User: The target is a DUF7793 domain-containing protein from Chitinimonas.

Target sequence: MQNTPYPLVWLGDEGILRIDYGRNPRIDLAAISSANAQHRALSLTPRPVLIRGEGTLTSTSEAEAFSISAPVCAITTAVALMQPNLAARLAVKLYLIYHRPPYPCQAFDDEAQALAWLSQYLPAMPENTAGG

Starting nanobody, numbered sequentially along the chain: EVQLQESGGGLVQAGGSLRLSCAASGRTSSLNIMGWFRQAPGKEREFVAEIFWSSGRTYYADSVKGRFTISRDNAKNTVYLQMNSLKPEDTAVYYCAATLRYSKTGPYWGQGTQVTVSS

Predicted complex (target, then binder):
Amino acid sequence: MQNTPYPLVWLGDEGILRIDYGRNPRIDLAAISSANAQHRALSLTPRPVLIRGEGTLTSTSEAEAFSISAPVCAITTAVALMQPNLAARLAVKLYLIYHRPPYPCQAFDDEAQALAWLSQYLPAMPENTAGG
Amino acid sequence: EVQLQESGGGLVQAGGSLRLSCAASGRTSSLNIMGWFRQAPGKEREFVAEIFWSSGRTYYADSVKGRFTISRDNAKNTVYLQMNSLKPEDTAVYYCAATLRYSKTGPYWGQGTQVTVSS
């Protein structure tokens, strides 16, 4: 069966796309390409994205190059990176300085704050909300 | 897999109204988003509106806000697009689209229905 394995990708009810690379991931080109393909299958429009992984996260230079490439940029309005430890935050800051993604991209250690920040990159709601 | 069938296109004068329908069939129990796109001759396909199936939340392109309304009938697995105050710039083939919550194979598209708005 193929319920597997990471990356897990799903679209939340509010329209924010989640990508979970799991524990101690090595994010290579195959993994990020899989996440991108799943994102395209789940969304009709570009989405703000929450990315998480736990433990030690590593990535290859090919995956990092892909992360700022046209296939990613075409479907991504912003990225929040969940980074709960100092080494990960420093690595993310170096990544951001070196690659300079063309979309808004920030690291967070609190998921509620990340989701709140991402919500500003959702399409505007109509004046009459779905509460009616 | 899901199949989508649009209907309701036609010719209408500027300022008029039209209502499009899209019925989904097949594995509809996991419908997540349904929506409408349009493509005018020589242009890229562009987003018009979408509705989240479970919550009913809707989103619109800026060019149609206030004029178009997307809605759903969950019992009929059908999404509608009510188009009011139509302009010649709305002339296009309108495509229904859908995604599933758990499928890695999407989005799914209808065949399109022509809307022509004469001045």
């Amino acid at each position: 069966m193929q319920n597997t394995p990471y990356p897990l990708v799903w679209l939340g009810d509010e329209g924010i796309l989640r990508i979970d690379y799991g524990r101690n991931p090595r994010i290579d080109l195959a993994a990020i390409s899989s996440a991108n393909a799943q994102h395209r299958a789940l969304s009709l429009t570009p989405r703000p994205v929450l990315i998480r992984g736990e433990g030690t996260l590593t990535s290859t230079s090919e995956a990092e190059a892909f992360s700022i490439s046209a296939p990613v940029c075409a479907i991504t309005t912003a990225v929040a990176l969940m980074q709960p430890n100092l080494a990960a935050r420093l690595a993310v800051k170096l990544y951001l300085i070196y690659h300079r993604p063309p979309y808004p991209c920030q690291a967070f250690d609190d998921e509620a704050q990340a989701l709140a920040w991402l919500s500003q990159y959702l399409p505007a709601m109509p004046e009459n909300t779905a509460g009616g | 897999e899901v199949q989508l069938q649009e209907s309701g296109g036609g010719l209408v004068q500027a300022g008029g109204s039209l209502r499009l329908s899209c019925a989904a069939s097949g594995r509809t129990s996991s419908l997540n988003i349904m929506g409408w796109f349009r493509q005018a001759p020589g242009k890229e396909r562009e987003f018009v509106a979408e509705i989240f199936w479970s919550s009913g939340r809707t989103y619109y392109a800026d060019s149609v806000k206030g004029r178009f309304t997307i809605s759903r009938d969950n019992a009929k697995n059908t999404v509608y697009l009510q188009m009011n105050s139509l302009k010649p710039e709305d002339t296009a083939v309108y495509y229904c689209a859908a995604t599933l919550r758990y499928s890695k194979t999407g989005p799914y598209w209808g065949q399109g229905t022509q809307v022509t708005v004469s001045s």

Model: The structures and outcomes discussed here are predictions from a structural model, plausible but unconfirmed by any measurement.

User: What does p.Thr99Ile do in the nanobody's CDR3?

Model: This mutant ranks far worse than the starting design. Thr99 rests against the target's Leu42, Ser43 and Leu44, where a helix gives way to a loop. With isoleucine, the model cannot place the nanobody reliably. The extra bulk, the missing hydroxyl or both may be responsible.

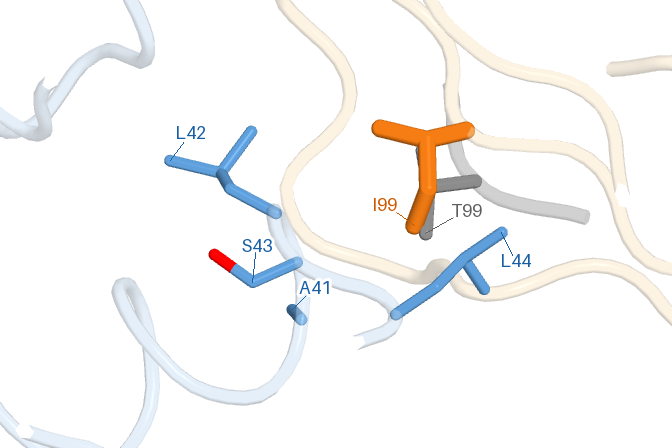
Close-up of p.Thr99Ile near target Leu42, Ser43 and Leu44, with the old side chain gray, the new one orange and the target's residues blue. Only one of the repeated predictions is pictured each time, with dashes for its possible hydrogen bonds; some don't hold up in repeat predictions, and the text doesn't count them.

User: And p.Pro107Tyr, further along CDR3?

Model: It is predicted to weaken binding greatly. Pro107 lies against target Ala41 and Leu44, and the mutant has no dependable pose. Proline offers a compact nonpolar surface and restrains the backbone, and tyrosine probably replaces neither function well. The starting design remains the running best.

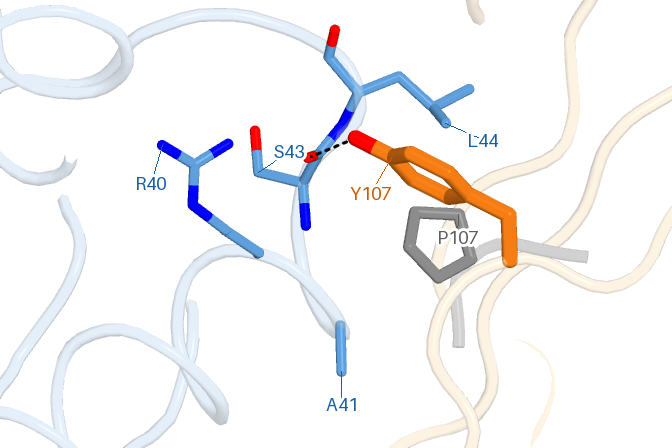
The change p.Pro107Tyr beside target Ala41 and Leu44.

User: What about p.Asn32Met in CDR1?

Model: The mutant ranks better and becomes the running best. Asn32 only grazes Leu11, on a target strand, whereas Met32 packs against it. A flexible nonpolar side chain plausibly suits that leucine better than an amide does. Elsewhere, the nanobody's Arg57 gains a hydrogen bond to the backbone of target Glu14, and its Tyr59 loses contact with target Met125.

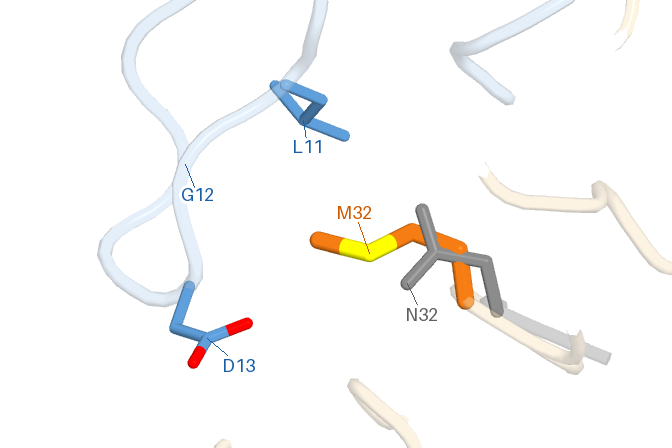
The change p.Asn32Met with target Leu11, Gly12 and Asp13.

User: With Met32 in place, how does p.Phe52Ser in CDR2 fare?

Model: It ranks far worse than the running best. Phe52 covers target Leu11, Gly15 and Arg47, while Ser52 makes no lasting contact. A small polar side chain likely leaves this patch uncovered.

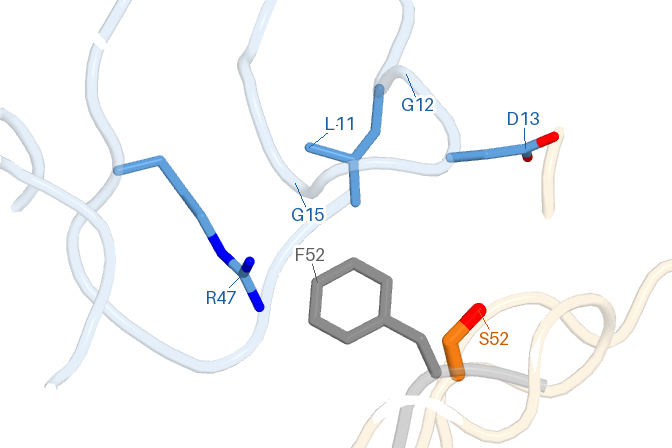
The change p.Phe52Ser near target Leu11, Gly15 and Arg47.

User: What happens with p.Phe52Tyr in CDR2, plus p.Tyr102Ser and p.Gly106Asp in CDR3?

Model: Together they are predicted to weaken binding sharply. In the running best, Phe52 covers the patch just described, Tyr102 packs against target Trp10, and Gly106 brushes target Ala41. The mutant adds a hydroxyl to one ring, removes another ring and introduces a charge. No convincing complex emerges, and the blame cannot be assigned to any one change.

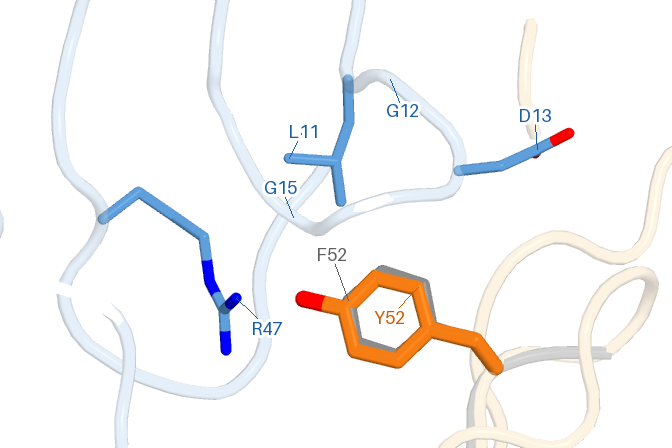
The change p.Phe52Tyr, overlaid on the earlier design's pose, near target Leu11, Gly15 and Arg47.

User: And p.Ser54Ala in CDR2?

Model: The ranking is essentially unchanged, so the running best keeps Ser54. Neither serine nor alanine here touches the target consistently. The nanobody's Arg57 loses its packing and hydrogen bond with target Glu14, which suggests that those contacts contribute little.

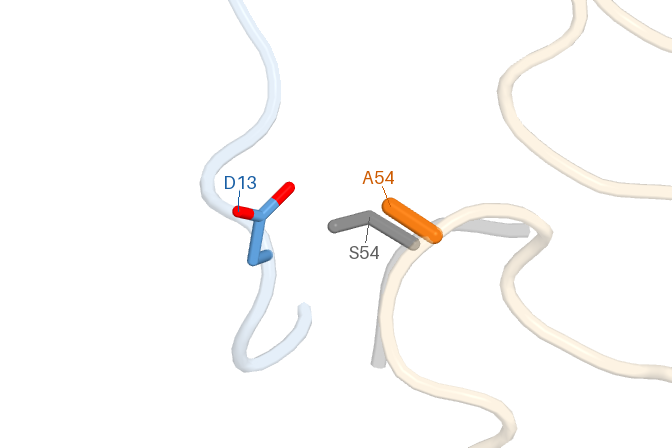
The change p.Ser54Ala near target Asp13.

User: How about p.Glu50Leu, also in CDR2?

Model: Predicted binding is much weaker. Glu50 forms a salt bridge with target Arg47, and it both packs against and hydrogen-bonds to target Thr45. Leucine cannot supply the charge or accept the hydrogen bond, which probably explains why the mutant finds no reliable pose.

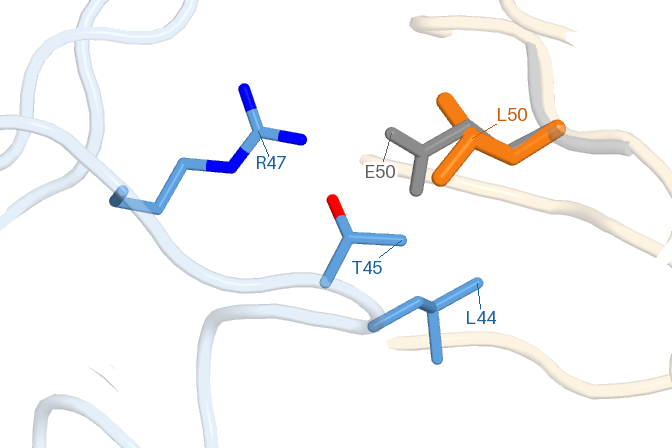
The change p.Glu50Leu, overlaid on the earlier design's pose, with target Leu44, Thr45 and Arg47.

User: What does p.Arg101Lys do in CDR3?

Model: This mutant ranks about level with the running best and is not carried forward. Arg101 forms a salt bridge with target Asp13, whereas Lys101 merely skims target Leu42. The bridge seems dispensable, perhaps because water competes well for charges at a protein's surface.

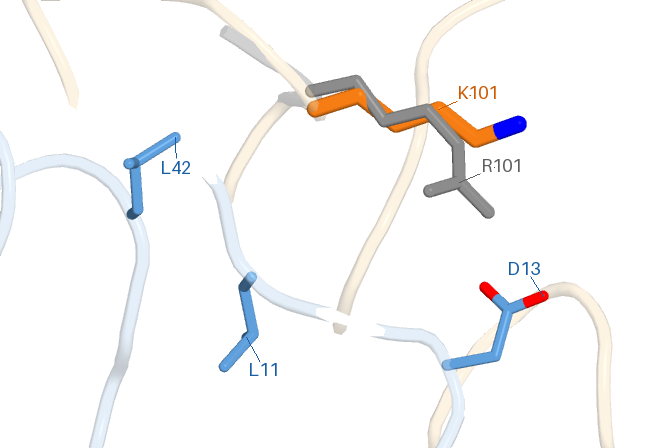
The change p.Arg101Lys with target Asp13 and Leu42.

User: And p.Thr99Phe?

Model: It ranks far worse. In the running best, Thr99 hydrogen-bonds to the backbone of target Leu42 as well as packing along Leu42, Ser43 and Leu44. Phenylalanine is much larger and has no hydroxyl, and its placement is uncertain. As with isoleucine, either difference could matter.

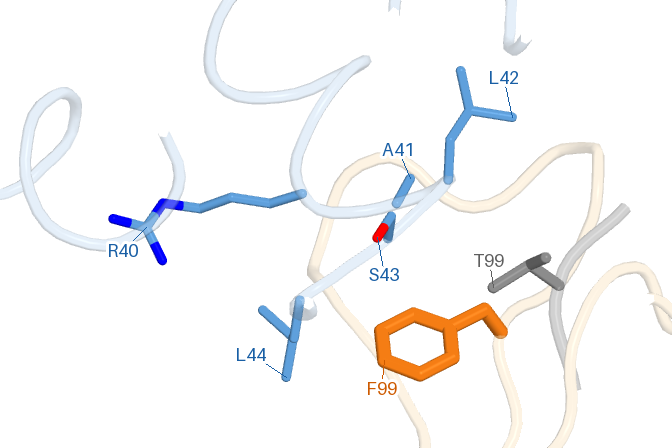
The change p.Thr99Phe beside target Leu42, Ser43 and Leu44.

User: What about combining p.Ser54His and p.Thr58Met in CDR2 with p.Pro107Tyr?

Model: The combination is predicted to weaken binding severely, and it yields no trustworthy pose. Beforehand, Ser54 has no regular partner, Thr58 only brushes target Pro126, and Pro107 packs against target Ala41 and Leu44. Since p.Pro107Tyr alone ranks far worse in the starting design, it could account for this result, leaving the other changes unjudged.

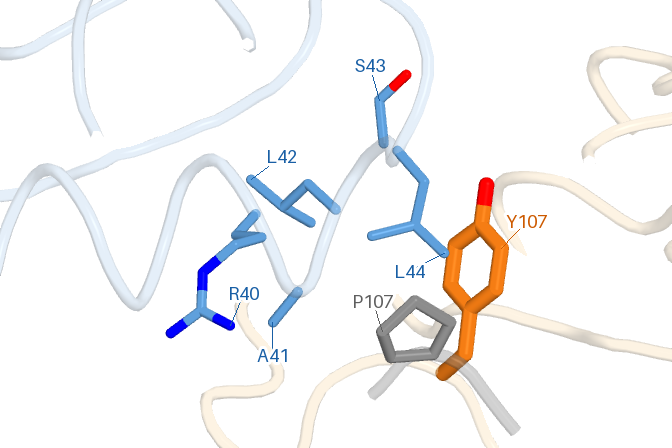
The change p.Pro107Tyr near target Arg40, Ala41 and Leu44.

User: How does p.Ile33Met in CDR1 compare?

Model: It ranks worse, so Ile33 stays. Isoleucine reaches both Leu11 and Leu44 of the target. Methionine keeps Leu44 and picks up Ser43, but lets go of Leu11. The branched side chain appears better shaped to span the two leucines, so nonpolar character alone may not be enough.

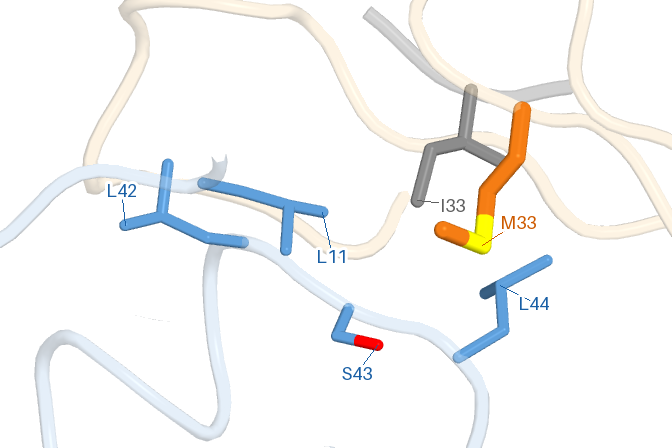
The change p.Ile33Met with target Leu11, Ser43 and Leu44.

User: What about p.Met32Tyr, p.Glu50Asn and p.Arg101Asn together?

Model: This mutant ranks far below the running best, with no settled pose. It replaces the methionine on target Leu11 and removes the charges that pair with target Arg47 and Asp13. Given the leucine result at position 50, losing Glu50 is a reasonable suspect, but these changes are not separated.

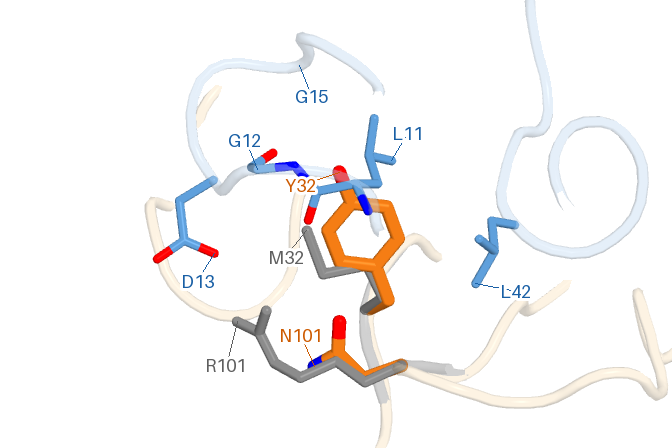
The changes p.Met32Tyr and p.Arg101Asn, overlaid on the earlier design's pose, near target Leu11 and Asp13.

User: And p.Thr99Leu?

Model: A large loss of binding is predicted. Leucine cannot make threonine's hydrogen bond to the target's Leu42 backbone, and it needs more room along Leu42, Ser43 and Leu44. The model again finds no reliable arrangement, consistent with a tight site that favors a small polar group.

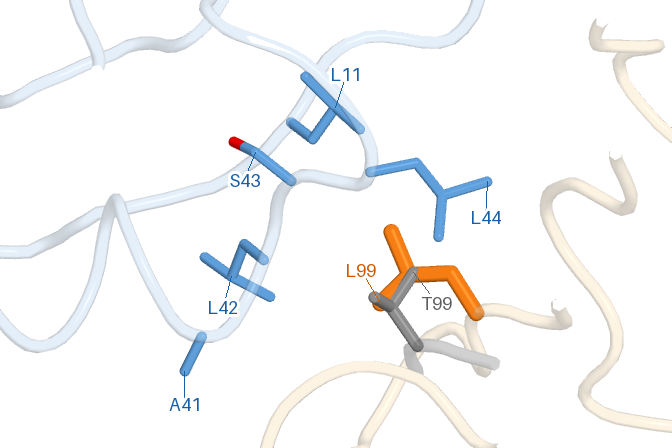
The change p.Thr99Leu alongside target Leu42, Ser43 and Leu44.

User: What comes of p.Phe52His, p.Arg101Gln and p.Gly106Tyr?

Model: They rank far worse as a set. The ring that covers target Leu11, Gly15 and Arg47 becomes more polar, the charge facing target Asp13 disappears, and a bulky residue replaces the glycine by target Ala41. With no dependable pose, contacts cannot show which matters most.

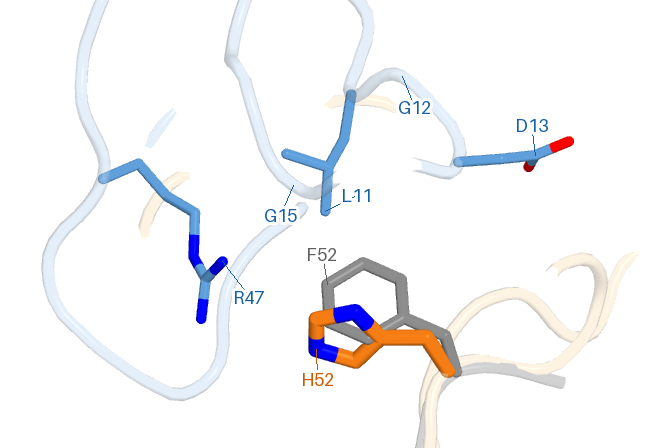
The change p.Phe52His, overlaid on the earlier design's pose, near target Leu11, Gly15 and Arg47.

User: What about p.Phe52Leu and p.Ser55Asn in CDR2, with p.Tyr102Gln in CDR3?

Model: These are predicted to strengthen binding, and all three enter the running best. Leu52 packs against target Glu14 and Gly15, giving up phenylalanine's contacts with Leu11 and Arg47. Asn55 lightly touches target Asp13 and Glu14, where serine only grazes Asp13. Gln102 lies against target Trp10, as tyrosine does.

The nanobody's Ser54 now packs against target Asp13 and hydrogen-bonds to its backbone. Its Tyr59 gains contact with target Thr45, while its Arg57 leaves target Glu14. A smaller but still nonpolar residue at 52 may let CDR2 settle differently, though no single change can be credited.

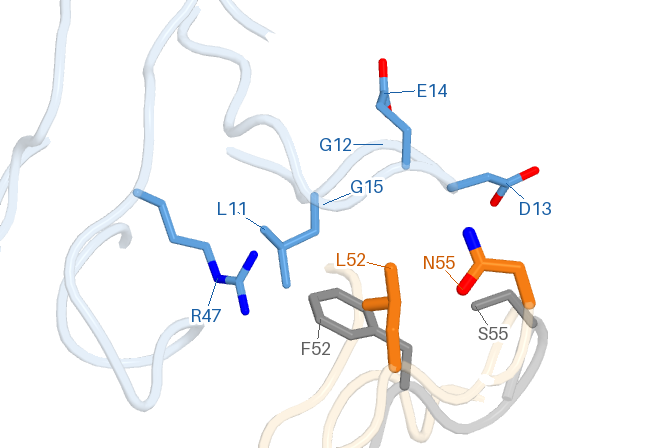
The changes p.Phe52Leu and p.Ser55Asn with target Asp13, Glu14 and Gly15.

User: On that design, what does p.Lys104Arg do in CDR3?

Model: It ranks better, giving a new running best. Lys104 packs against Gln38 on a target helix. Arg104 keeps that contact and adds a hydrogen bond to the backbone of target Pro5, probably helped by its longer reach and broad guanidinium group. Meanwhile, the nanobody's Arg101 loses its salt bridge with target Asp13 and a hydrogen bond to target Leu11, although the two residues at 101 and 11 remain bonded backbone to backbone.

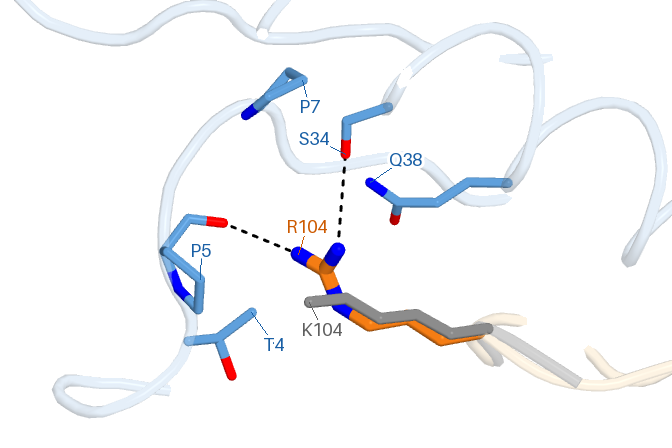
The change p.Lys104Arg with target Pro5 and Gln38.

User: And p.Ser103Tyr, next door?

Model: Binding is predicted to weaken greatly. Ser103 sits in light contact with Gln38, Ala41 and Leu42 on the target helix, and the tyrosine mutant cannot be placed with confidence. Slight contact need not mean spare room, and the ring may crowd the helix.

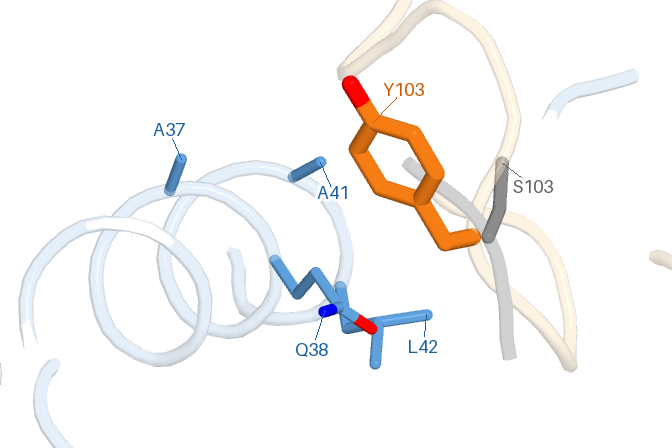
The change p.Ser103Tyr beside target Gln38, Ala41 and Leu42.

User: How do p.Thr99Val, p.Arg101Val and p.Gln102Asn fare in CDR3?

Model: The mutant ranks far worse and lacks a reliable pose. Valine is close to threonine in shape but cannot repeat its hydrogen bond to the target's Leu42 backbone. Arg101 bonds to target Leu11 through its backbone, which valine could in principle also do, and asparagine shortens the side chain lying on target Trp10. The result fits a need for the hydroxyl at 99, but the accompanying changes leave that unproven.

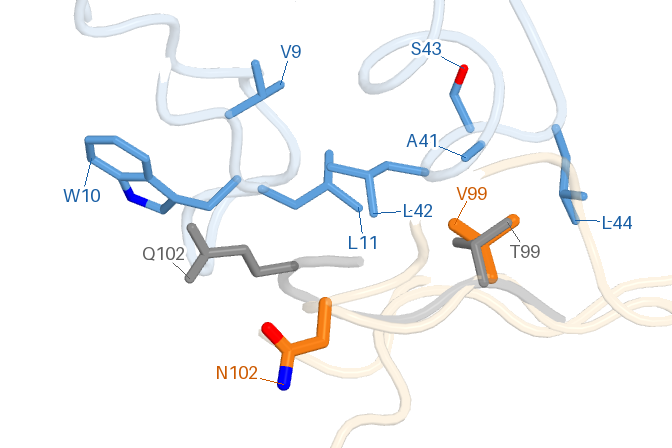
The changes p.Thr99Val and p.Gln102Asn, overlaid on the earlier design's pose, near target Trp10, Leu42 and Leu44.

User: Which design ranks best overall?

Model: The one carrying p.Asn32Met, p.Phe52Leu, p.Ser55Asn, p.Tyr102Gln and p.Lys104Arg. It ranks far better than the starting nanobody, and its interface is predicted with confidence.

Its sequence is: EVQLQESGGGLVQAGGSLRLSCAASGRTSSLMIMGWFRQAPGKEREFVAEILWSNGRTYYADSVKGRFTISRDNAKNTVYLQMNSLKPEDTAVYYCAATLRQSRTGPYWGQGTQVTVSS

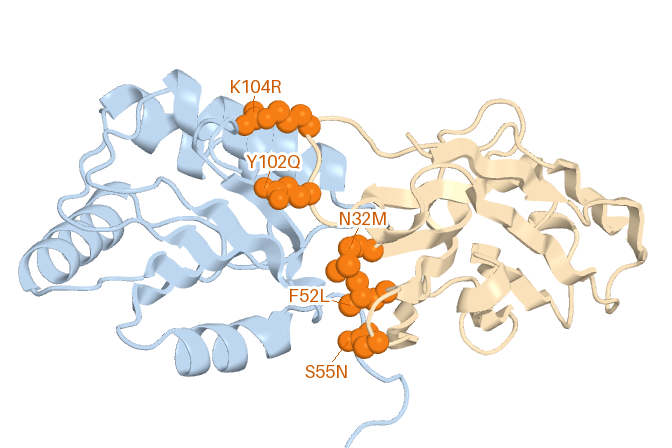
The whole final complex, with the target pale blue, the nanobody pale orange and the side chains that differ from the start as orange spheres.

User: What does this target want from a binder?

Model: The predictions favor well-fitted nonpolar side chains around the target's Leu11 and Leu44. The nanobody's Met32 covers Leu11, its Ile33 spans both leucines, and its Phe37, Ala97 and Pro107 gather on Leu44. Position 52 appears to need a nonpolar residue near target Gly15, with leucine serving in the best design.

Among polar residues, the predictions favor Glu50 facing target Thr45 and Arg47, the small Thr99 bonding to the target's Leu42 backbone, and Arg104 reaching target Pro5 while resting on Gln38. In the best design, Ser54 and Arg101 also bond to the target backbone at Asp13 and Leu11, respectively, while Gln102 lies on target Trp10 and Phe47 and Tyr59 meet target Thr45. The salt bridge to target Asp13 seems optional.

On the nanobody, the predictions argue against larger nonpolar residues at 99, tyrosine at 103 or 107, serine at 52, methionine at 33, and giving up the acidic side chain at 50.